The target, a MaoC family dehydratase N-terminal domain-containing protein from Rhodococcus opacus: MEATDLSVGSELPVLTKSAGRIQTTVFCAAIRNFHQVHFDEELCRKQGWTTIIVPGFLMGNWCIESVTKALGGQAVVNSARFKMTAVAYIDRPLRVVGEVTKLENGGDRNIVTCKLRVVDENDQVVTVATVCASTPAKVIN

The starting design, a 92-residue minibinder: GEPGALYTPYEVEFKFRPDGSGPVEVTFFIKDESERRSVSRTFLKSVPPLEAISFVQKVIDRVQEAPAEAIDETFDEVEREIDEFEREAAAQ

This is the structural model for those sequences.
Amino acid sequence: MEATDLSVGSELPVLTKSAGRIQTTVFCAAIRNFHQVHFDEELCRKQGWTTIIVPGFLMGNWCIESVTKALGGQAVVNSARFKMTAVAYIDRPLRVVGEVTKLENGGDRNIVTCKLRVVDENDQVVTVATVCASTPAKVIN
Amino acid sequence: GEPGALYTPYEVEFKFRPDGSGPVEVTFFIKDESERRSVSRTFLKSVPPLEAISFVQKVIDRVQEAPAEAIDETFDEVEREIDEFEREAAAQ
């Protein structure tokens, strides 16, 4: 999908994600977050959770990825807003679903606003996001 | 109820400079289950985006795990740490 093919209401390709212990550990190491709720299953159960929880910013990163994949390699993200609304657990399927909600012509670049949600296997929304990005405007022949 | 039994919703917003050259502006907001305590901050600094992300996620995770009897102390500690982080970032 290229930016010139987008209109308000265009749906982004769905991303299917599942974070296991290894990916969660790698992500946490990359952001230097060693908080035990992402590693210690017994601690999580004592907190009343089923198992280890997925870091919110990993899901936020998936939302940004969905937008940049749809817009292509020259996309520049201007802003991203996330609201983490419910717990997501490791080793369960999650889907990133998004749509274009606004398009603006900014001269040399189109400005694209997308709304996204991350939903679990029970269709519960665990994260909502708004991502604003720009992509080069193309000359139409 | 049990401490940490409910997930505490939070919001984060990242803003980038249009040319990609500059620091991240990071805003976050989190409120405890009783809605009596909250913290919100915007970091407009030259701190690398990874450091801002790491700090905010650690703060959020600490609030998520705090037991009810320690929530006021946890927010006091978090607010002090946020002030220290802002001060250190401003010194750069």

The site combined a target strand, Val77 to Met84, with the hydrophobic side chains of target Ile31 and Phe57 and a loop running from Arg32 to His35. The binder's first strand paired with the target strand through backbone hydrogen bonds from Tyr10, Val12, Phe14 and Phe16, while its first helix covered the hydrophobic pair and the loop. Every structure and binding effect described here was predicted by computation, not measured. Each mutant was made from, and compared with, the best design so far, called the reference.

## Mutant 1

With serine in place of Tyr10, phenylalanine in place of Glu11 and methionine in place of both Gln57 and Lys58, binding was predicted to be far poorer. No reliable pose emerged. In the reference, Glu11 formed salt bridges with target Arg81 and Lys83, and Lys58 hydrogen-bonded to the backbone of target Arg32. Hydrophobic side chains could do neither, though the loss could not be assigned to any one replacement.

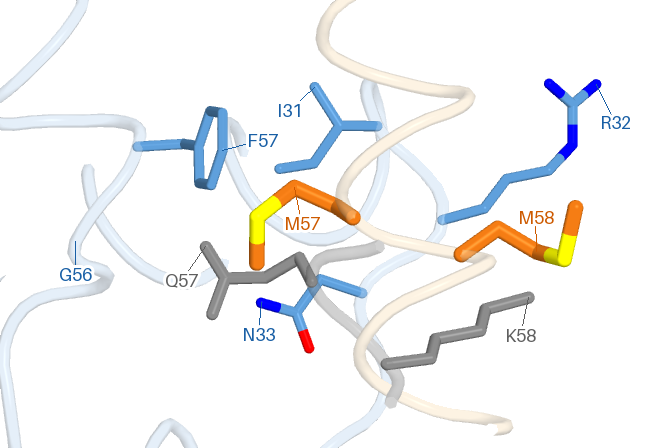
Methionine in place of binder Gln57 and Lys58 near target Ile31, Arg32, Asn33 and Phe57, with old side chains gray, new ones orange and target residues blue. Here and below, any dashes link polar atoms that lie close in one sampled model; the description keeps to bonds found in a majority of the models.

## Mutant 2

For histidine in place of Tyr7, lysine in place of Glu11 and proline in place of Phe16, the computed call was far worse. Again the binder could not be placed with confidence. Lys11 would have faced positive charges on target Arg81 and Lys83, and proline, lacking an amide hydrogen, may have disrupted the backbone pairing with target Asn78.

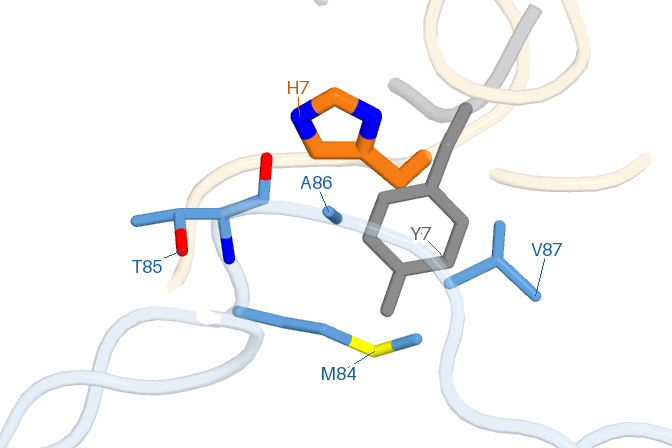
Histidine in place of binder Tyr7, beside target Met84 to Val87.

## Mutant 3

The mutant with phenylalanine in place of Tyr7 and Asp61, threonine in place of Ser54 and arginine in place of Val56 had an estimated affinity far below the reference's. Its pose was uncertain. Val56 had rested against target Phe57, probably a poor setting for a long, charged side chain, and phenylalanine could not reproduce Asp61's hydrogen bonds to target Asn33 and His38.

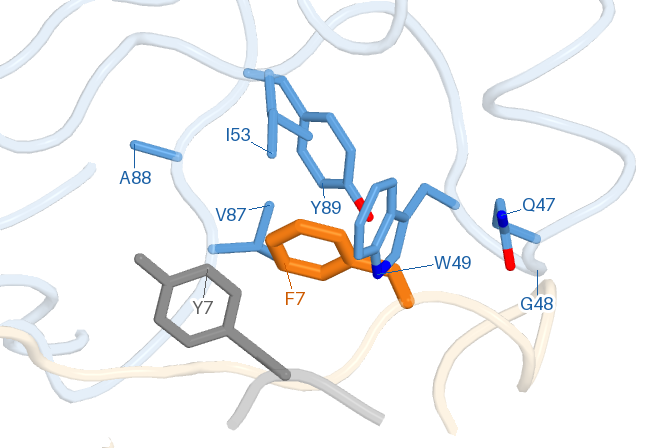
Phenylalanine in place of binder Tyr7, with the mutant laid onto the earlier pose near target Gln47, Trp49 and Val87.

## Mutant 4

With valine in place of Pro23 and asparagine in place of Asp61, binding was expected to be better. Asn61 kept the hydrogen bond to target Asn33 and the packing against His35, but not the bond to His38. Binder Glu13 gained a salt bridge to target Arg81, while binder Tyr7 loosened from target Met84 to Ala86.

Position 23, in the binder's second strand, had no persistent target contact with either residue. Valine may have suited that strand better than proline, or the neutral amide at 61 may have suited the target loop. Both replacements were carried into the new reference.

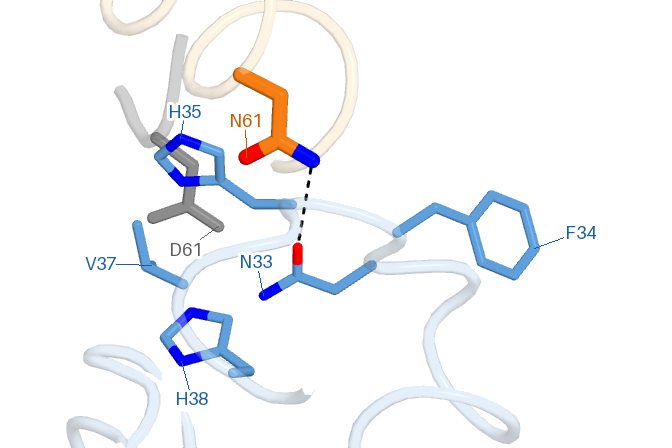
Asparagine in place of binder Asp61, with target Asn33, His35 and His38.

## Mutant 5

For leucine in place of Ala5, serine in place of Phe16, isoleucine in place of Phe29 and alanine in place of Glu65, the prediction was worse binding. Ser16 still paired with target Asn78 and hydrogen-bonded to the backbone of Val77, but the ring's packing on both was gone. Binder positions 29 and 65 also let go of target Lys83 and His35, respectively, so several small losses may have added up.

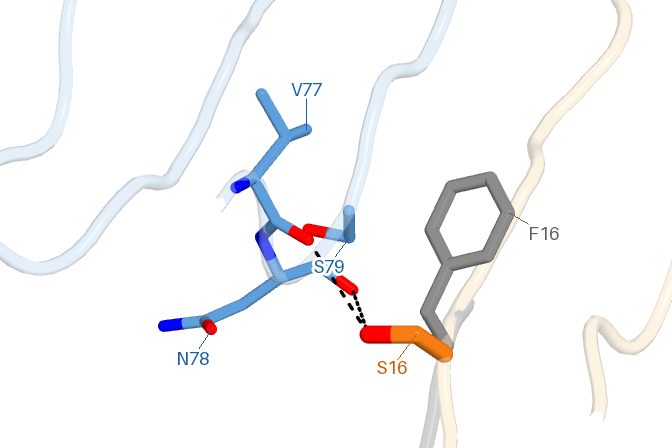
Serine in place of binder Phe16, beside target Val77, Asn78 and Ser79.

## Mutant 6

Isoleucine in place of Tyr7, aspartate in place of Val12 and glutamate in place of Leu50 gave an estimated affinity far lower than the reference's. Positions 7 and 50 had only grazed the target in the reference. Asp12 kept valine's backbone pairing and its place against target Phe57 and Phe82. Burying a carboxylate against aromatic rings is costly, which made this the likeliest cause.

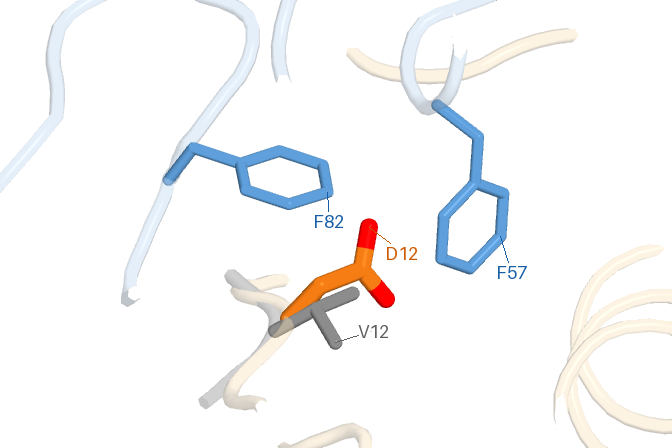
Aspartate in place of binder Val12, with target Phe57 and Phe82.

## Mutant 7

With aspartate in place of Glu11 and glutamate in place of Gln57, binding was predicted to be much poorer. The contacts hardly explained it. Asp11 retained the salt bridge to target Arg81, and Glu57 still lay against target Ile31, Asn33 and Phe57, even adding a hydrogen bond to Asn33. Binder Ile60 did lose target Phe57, and the new charge at binder position 57 may have been hard to accommodate in such hydrophobic surroundings.

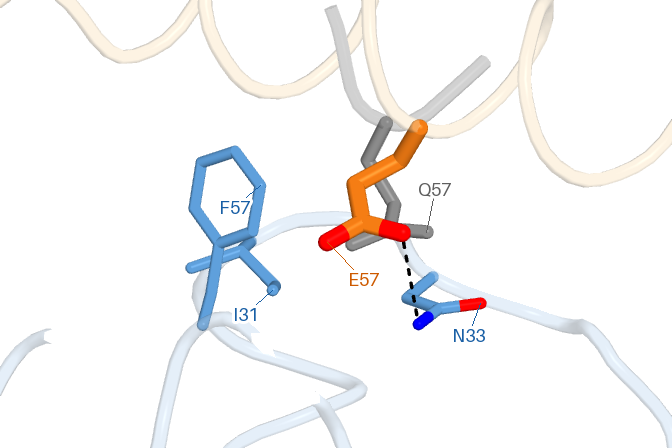
Glutamate in place of binder Gln57, among target Ile31, Asn33 and Phe57.

## Mutant 8

For tryptophan in place of Tyr10, asparagine in place of Phe14 and methionine in place of Gln57, the computed call was far worse. Trp10 reached beyond target Met84 to Gly56, Phe57 and Phe82, and Met57 kept glutamine's neighbours. However, Asn14 lost the packing against target Phe57 and Phe82, and binder Val56 and Ile60 came away from that same Phe57. The polar replacement may have weakened the hydrophobic cluster, or the bulky indole may have crowded it.

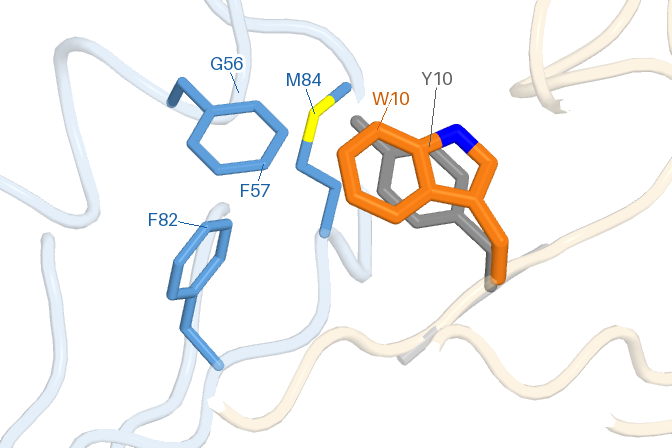
Tryptophan in place of binder Tyr10, with target Gly56, Phe57, Phe82 and Met84.

## Mutant 9

Glutamine in place of Glu11 and alanine in place of Ser54 left the estimated affinity close to that of the reference, which was retained. Gln11 lay against target Arg81 and Lys83 without a salt bridge, while binder Glu33 gained one to Lys83. Ala54 traded a hydrogen bond to the backbone of target Ile31 for packing. Neither lost polar interaction seemed essential, although the new contacts may have compensated.

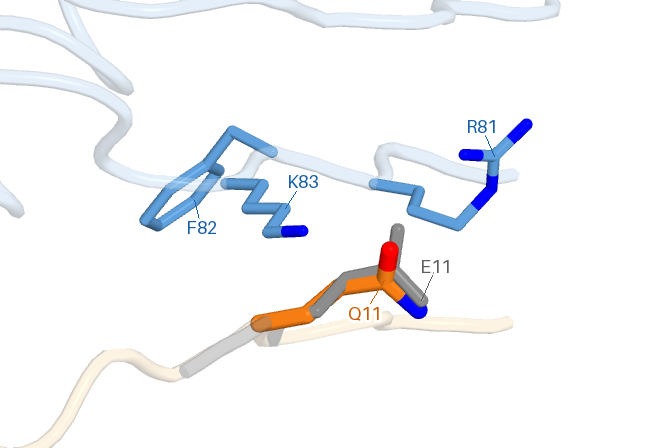
Glutamine in place of binder Glu11, beside target Arg81 and Lys83.

## Mutant 10

With leucine in place of Gln64 and aspartate in place of Ala70, binding was expected to be comparable, and the reference stood. Leucine leaned on target His35 as glutamine had, suggesting that this contact needed no amide. Binder position 70 stayed off the interface, and a new hydrogen bond from binder Tyr7 to the backbone of target Ala86 brought no evident benefit.

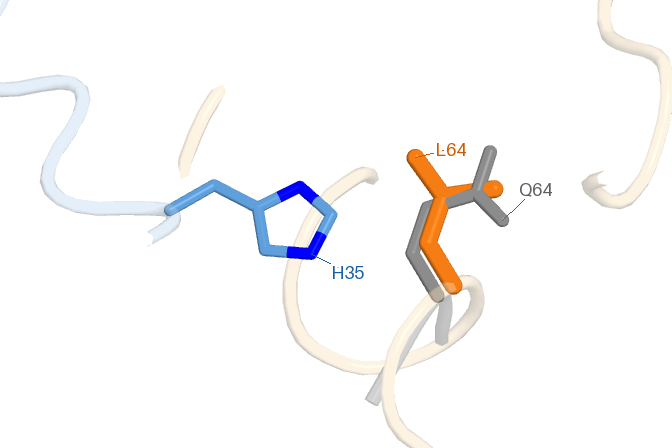
Leucine in place of binder Gln64, next to target His35.

## Mutant 11

For phenylalanine in place of Glu13, glutamine in place of Lys15 and tyrosine in place of both Gln57 and Ile60, the prediction was far worse binding. Phe13 lay across target Ser79 and Arg81 but could not form the salt bridge. Tyr57 lost touch with target Asn33, and Tyr60 with target Phe57, perhaps because the rings were too large for that face of the helix. Position 15 remained marginal.

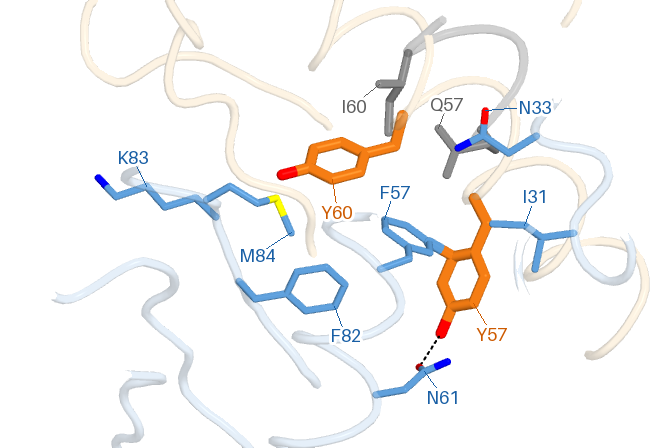
Tyrosine in place of binder Gln57 and Ile60, near target Ile31, Asn33 and Phe57.

## Mutant 12

The mutant with isoleucine in place of Phe14, leucine in place of Gln64 and glutamine in place of Glu65 had a higher estimated affinity and became the reference. The contacts did not show why. Ile14 kept its backbone bond to target Ala80 but gave up packing on Phe57 and Phe82, while Leu64 and Gln65 both stayed against target His35.

Leu64 had made no apparent difference in mutant 10, so isoleucine's preference for strands or the removal of charge at 65 seemed more plausible. Since Asn14 had shed the same aromatic contacts, their loss alone was unlikely to explain mutant 8.

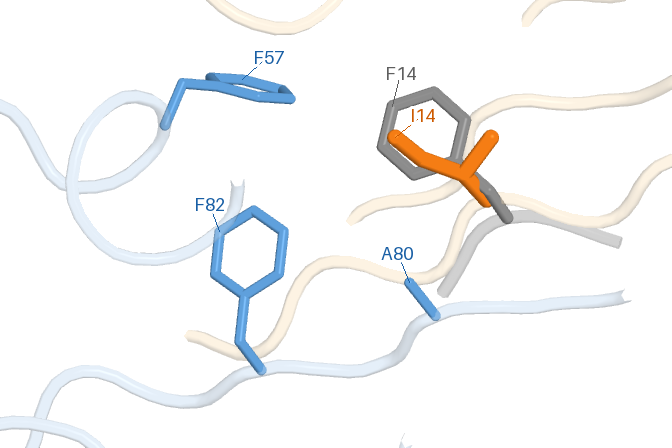
Isoleucine in place of binder Phe14, with target Phe57, Ala80 and Phe82.

## Mutant 13

With serine in place of Ala5, lysine in place of Leu6 and isoleucine in place of Val23, binding was predicted to be poorer. Ser5 and Lys6 merely brushed target Trp49, and position 23 remained off the interface. Binder Tyr7 and Phe16 actually gained packing, so the contacts left the decline unexplained.

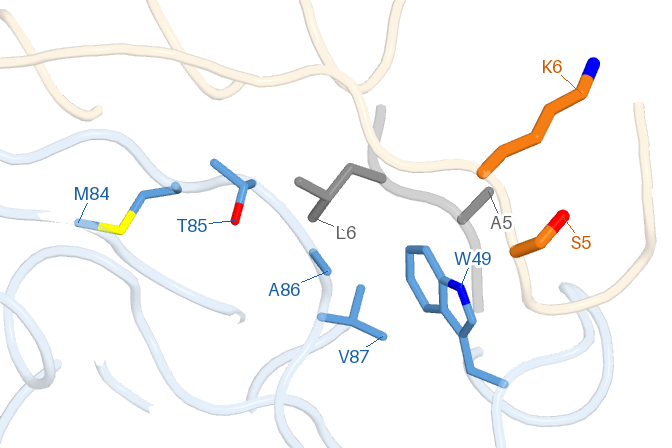
Serine and lysine in place of binder Ala5 and Leu6, near target Trp49 and Met84 to Val87.

## Mutant 14

For valine in place of Leu6, methionine in place of Tyr10, aspartate in place of Glu13 and glutamate in place of Val56, the computed call was far worse. Met10 still rested on target Met84 and regained a backbone bond to it. The shorter Asp13, though, lost the salt bridge to target Arg81, and Glu56 abandoned valine's contact with target Phe57. Either loss could have contributed.

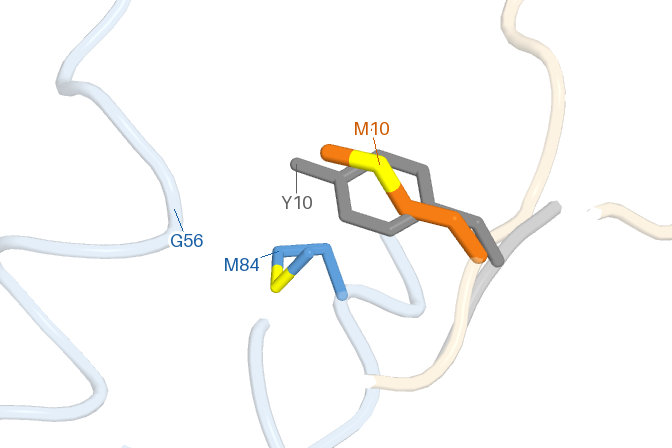
Methionine in place of binder Tyr10, beside target Gly56 and Met84.

## Mutant 15

Glycine in place of Glu2 and arginine in place of Lys58 gave an estimated affinity close to the reference's, and neither was kept. These positions made no lasting target contact before or after, consistent with their tolerating change.

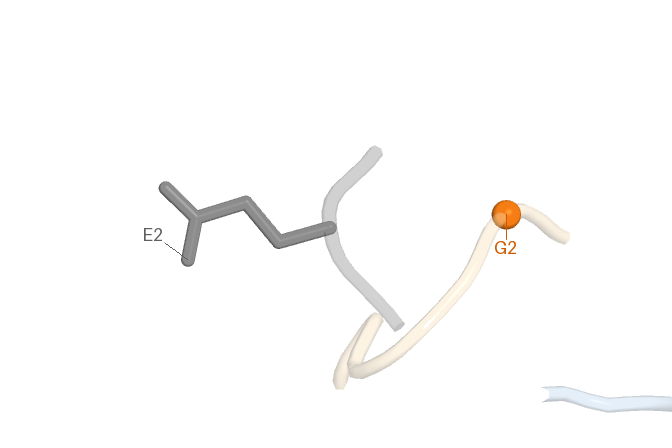
Glycine in place of binder Glu2, with the old binder laid onto the new pose and no target residue close enough to draw.

## Mutant 16

With phenylalanine in place of Leu6 and alanine in place of Leu64, binding was expected to be comparable, leaving the reference unchanged. Phe6 found no stable partner on the target, and Ala64 scarcely reached target His35. Leucine's packing there apparently contributed little.

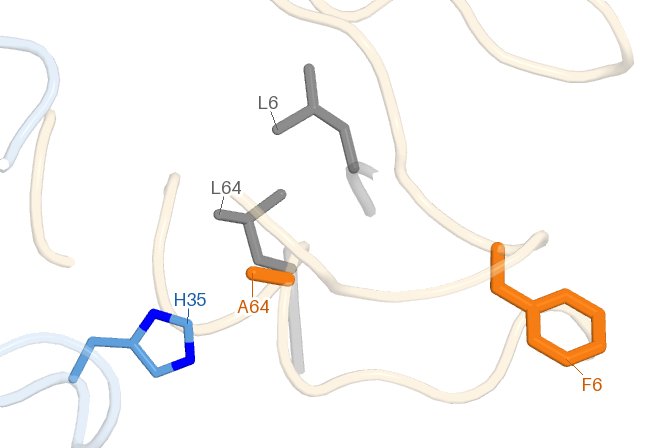
Phenylalanine and alanine in place of binder Leu6 and Leu64, with target His35 and the old binder laid onto the new pose.

## Mutant 17

For proline in place of Lys31 and Leu44, serine in place of Arg36 and valine in place of Arg41, the prediction was better binding, and all four were kept. None of these binder positions engaged the target steadily, before or after. Prolines may have stiffened the loops, valine may have favored the third strand, or less positive charge may have eased approach to the site's basic residues.

Elsewhere, binder Lys15, Ser54 and Ile60 gained packing on target Ser79, Ile31 and Phe57, respectively, while binder Phe16 lost target Val77 and binder Ile53 lost target Ile31.

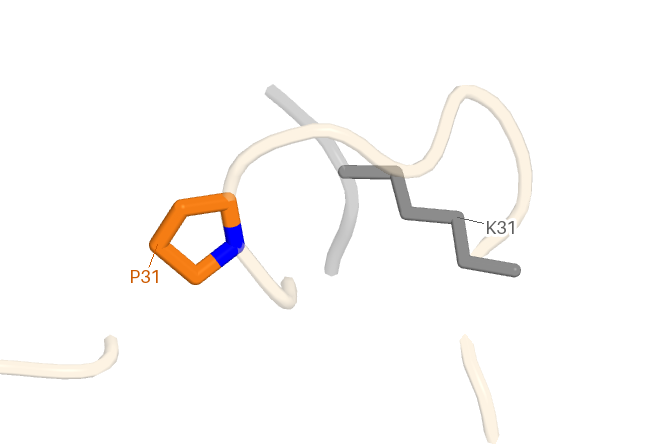
Proline in place of binder Lys31, with no target residue near enough to draw.

## What the predictions favored

Mutant 17 was the best design overall, predicted to bind far better than the start: GEPGALYTPYEVEIKFRPDGSGVVEVTFFIPDESESRSVSVTFPKSVPPLEAISFVQKVINRVLQAPAEAIDETFDEVEREIDEFEREAAAQ

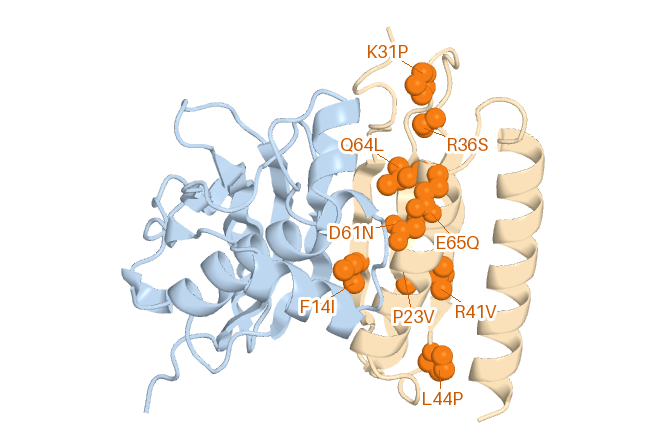
The final complex, with the target pale blue, the binder pale orange and side chains that differ from the start as orange spheres.

The predictions favored a binder strand paired through positions 12, 14 and 16 with target Phe82, Ala80 and Asn78. Its preferred side chains were hydrophobic Val12, Ile14 and Phe16, with Tyr10 on target Met84 and Glu11 and Glu13 reaching target Arg81, although glutamine was tolerated at 11.

On the helix, they favored aliphatic Ile53, Val56 and Ile60 around target Phe57, and Leu50 and a small residue at 54 against target Ile31. Neutral amides at binder positions 57, 61 and 65 met target Asn33 and His35, while position 64 was permissive. Away from the interface, valines in strands and prolines in loops accompanied predicted gains.

Because replacements always came in groups, the cautions remained inferences. The predictions argued against charge at binder positions 12, 56 or 57, proline in the pairing strand, and aromatic rings at binder positions 57, 60 or 61.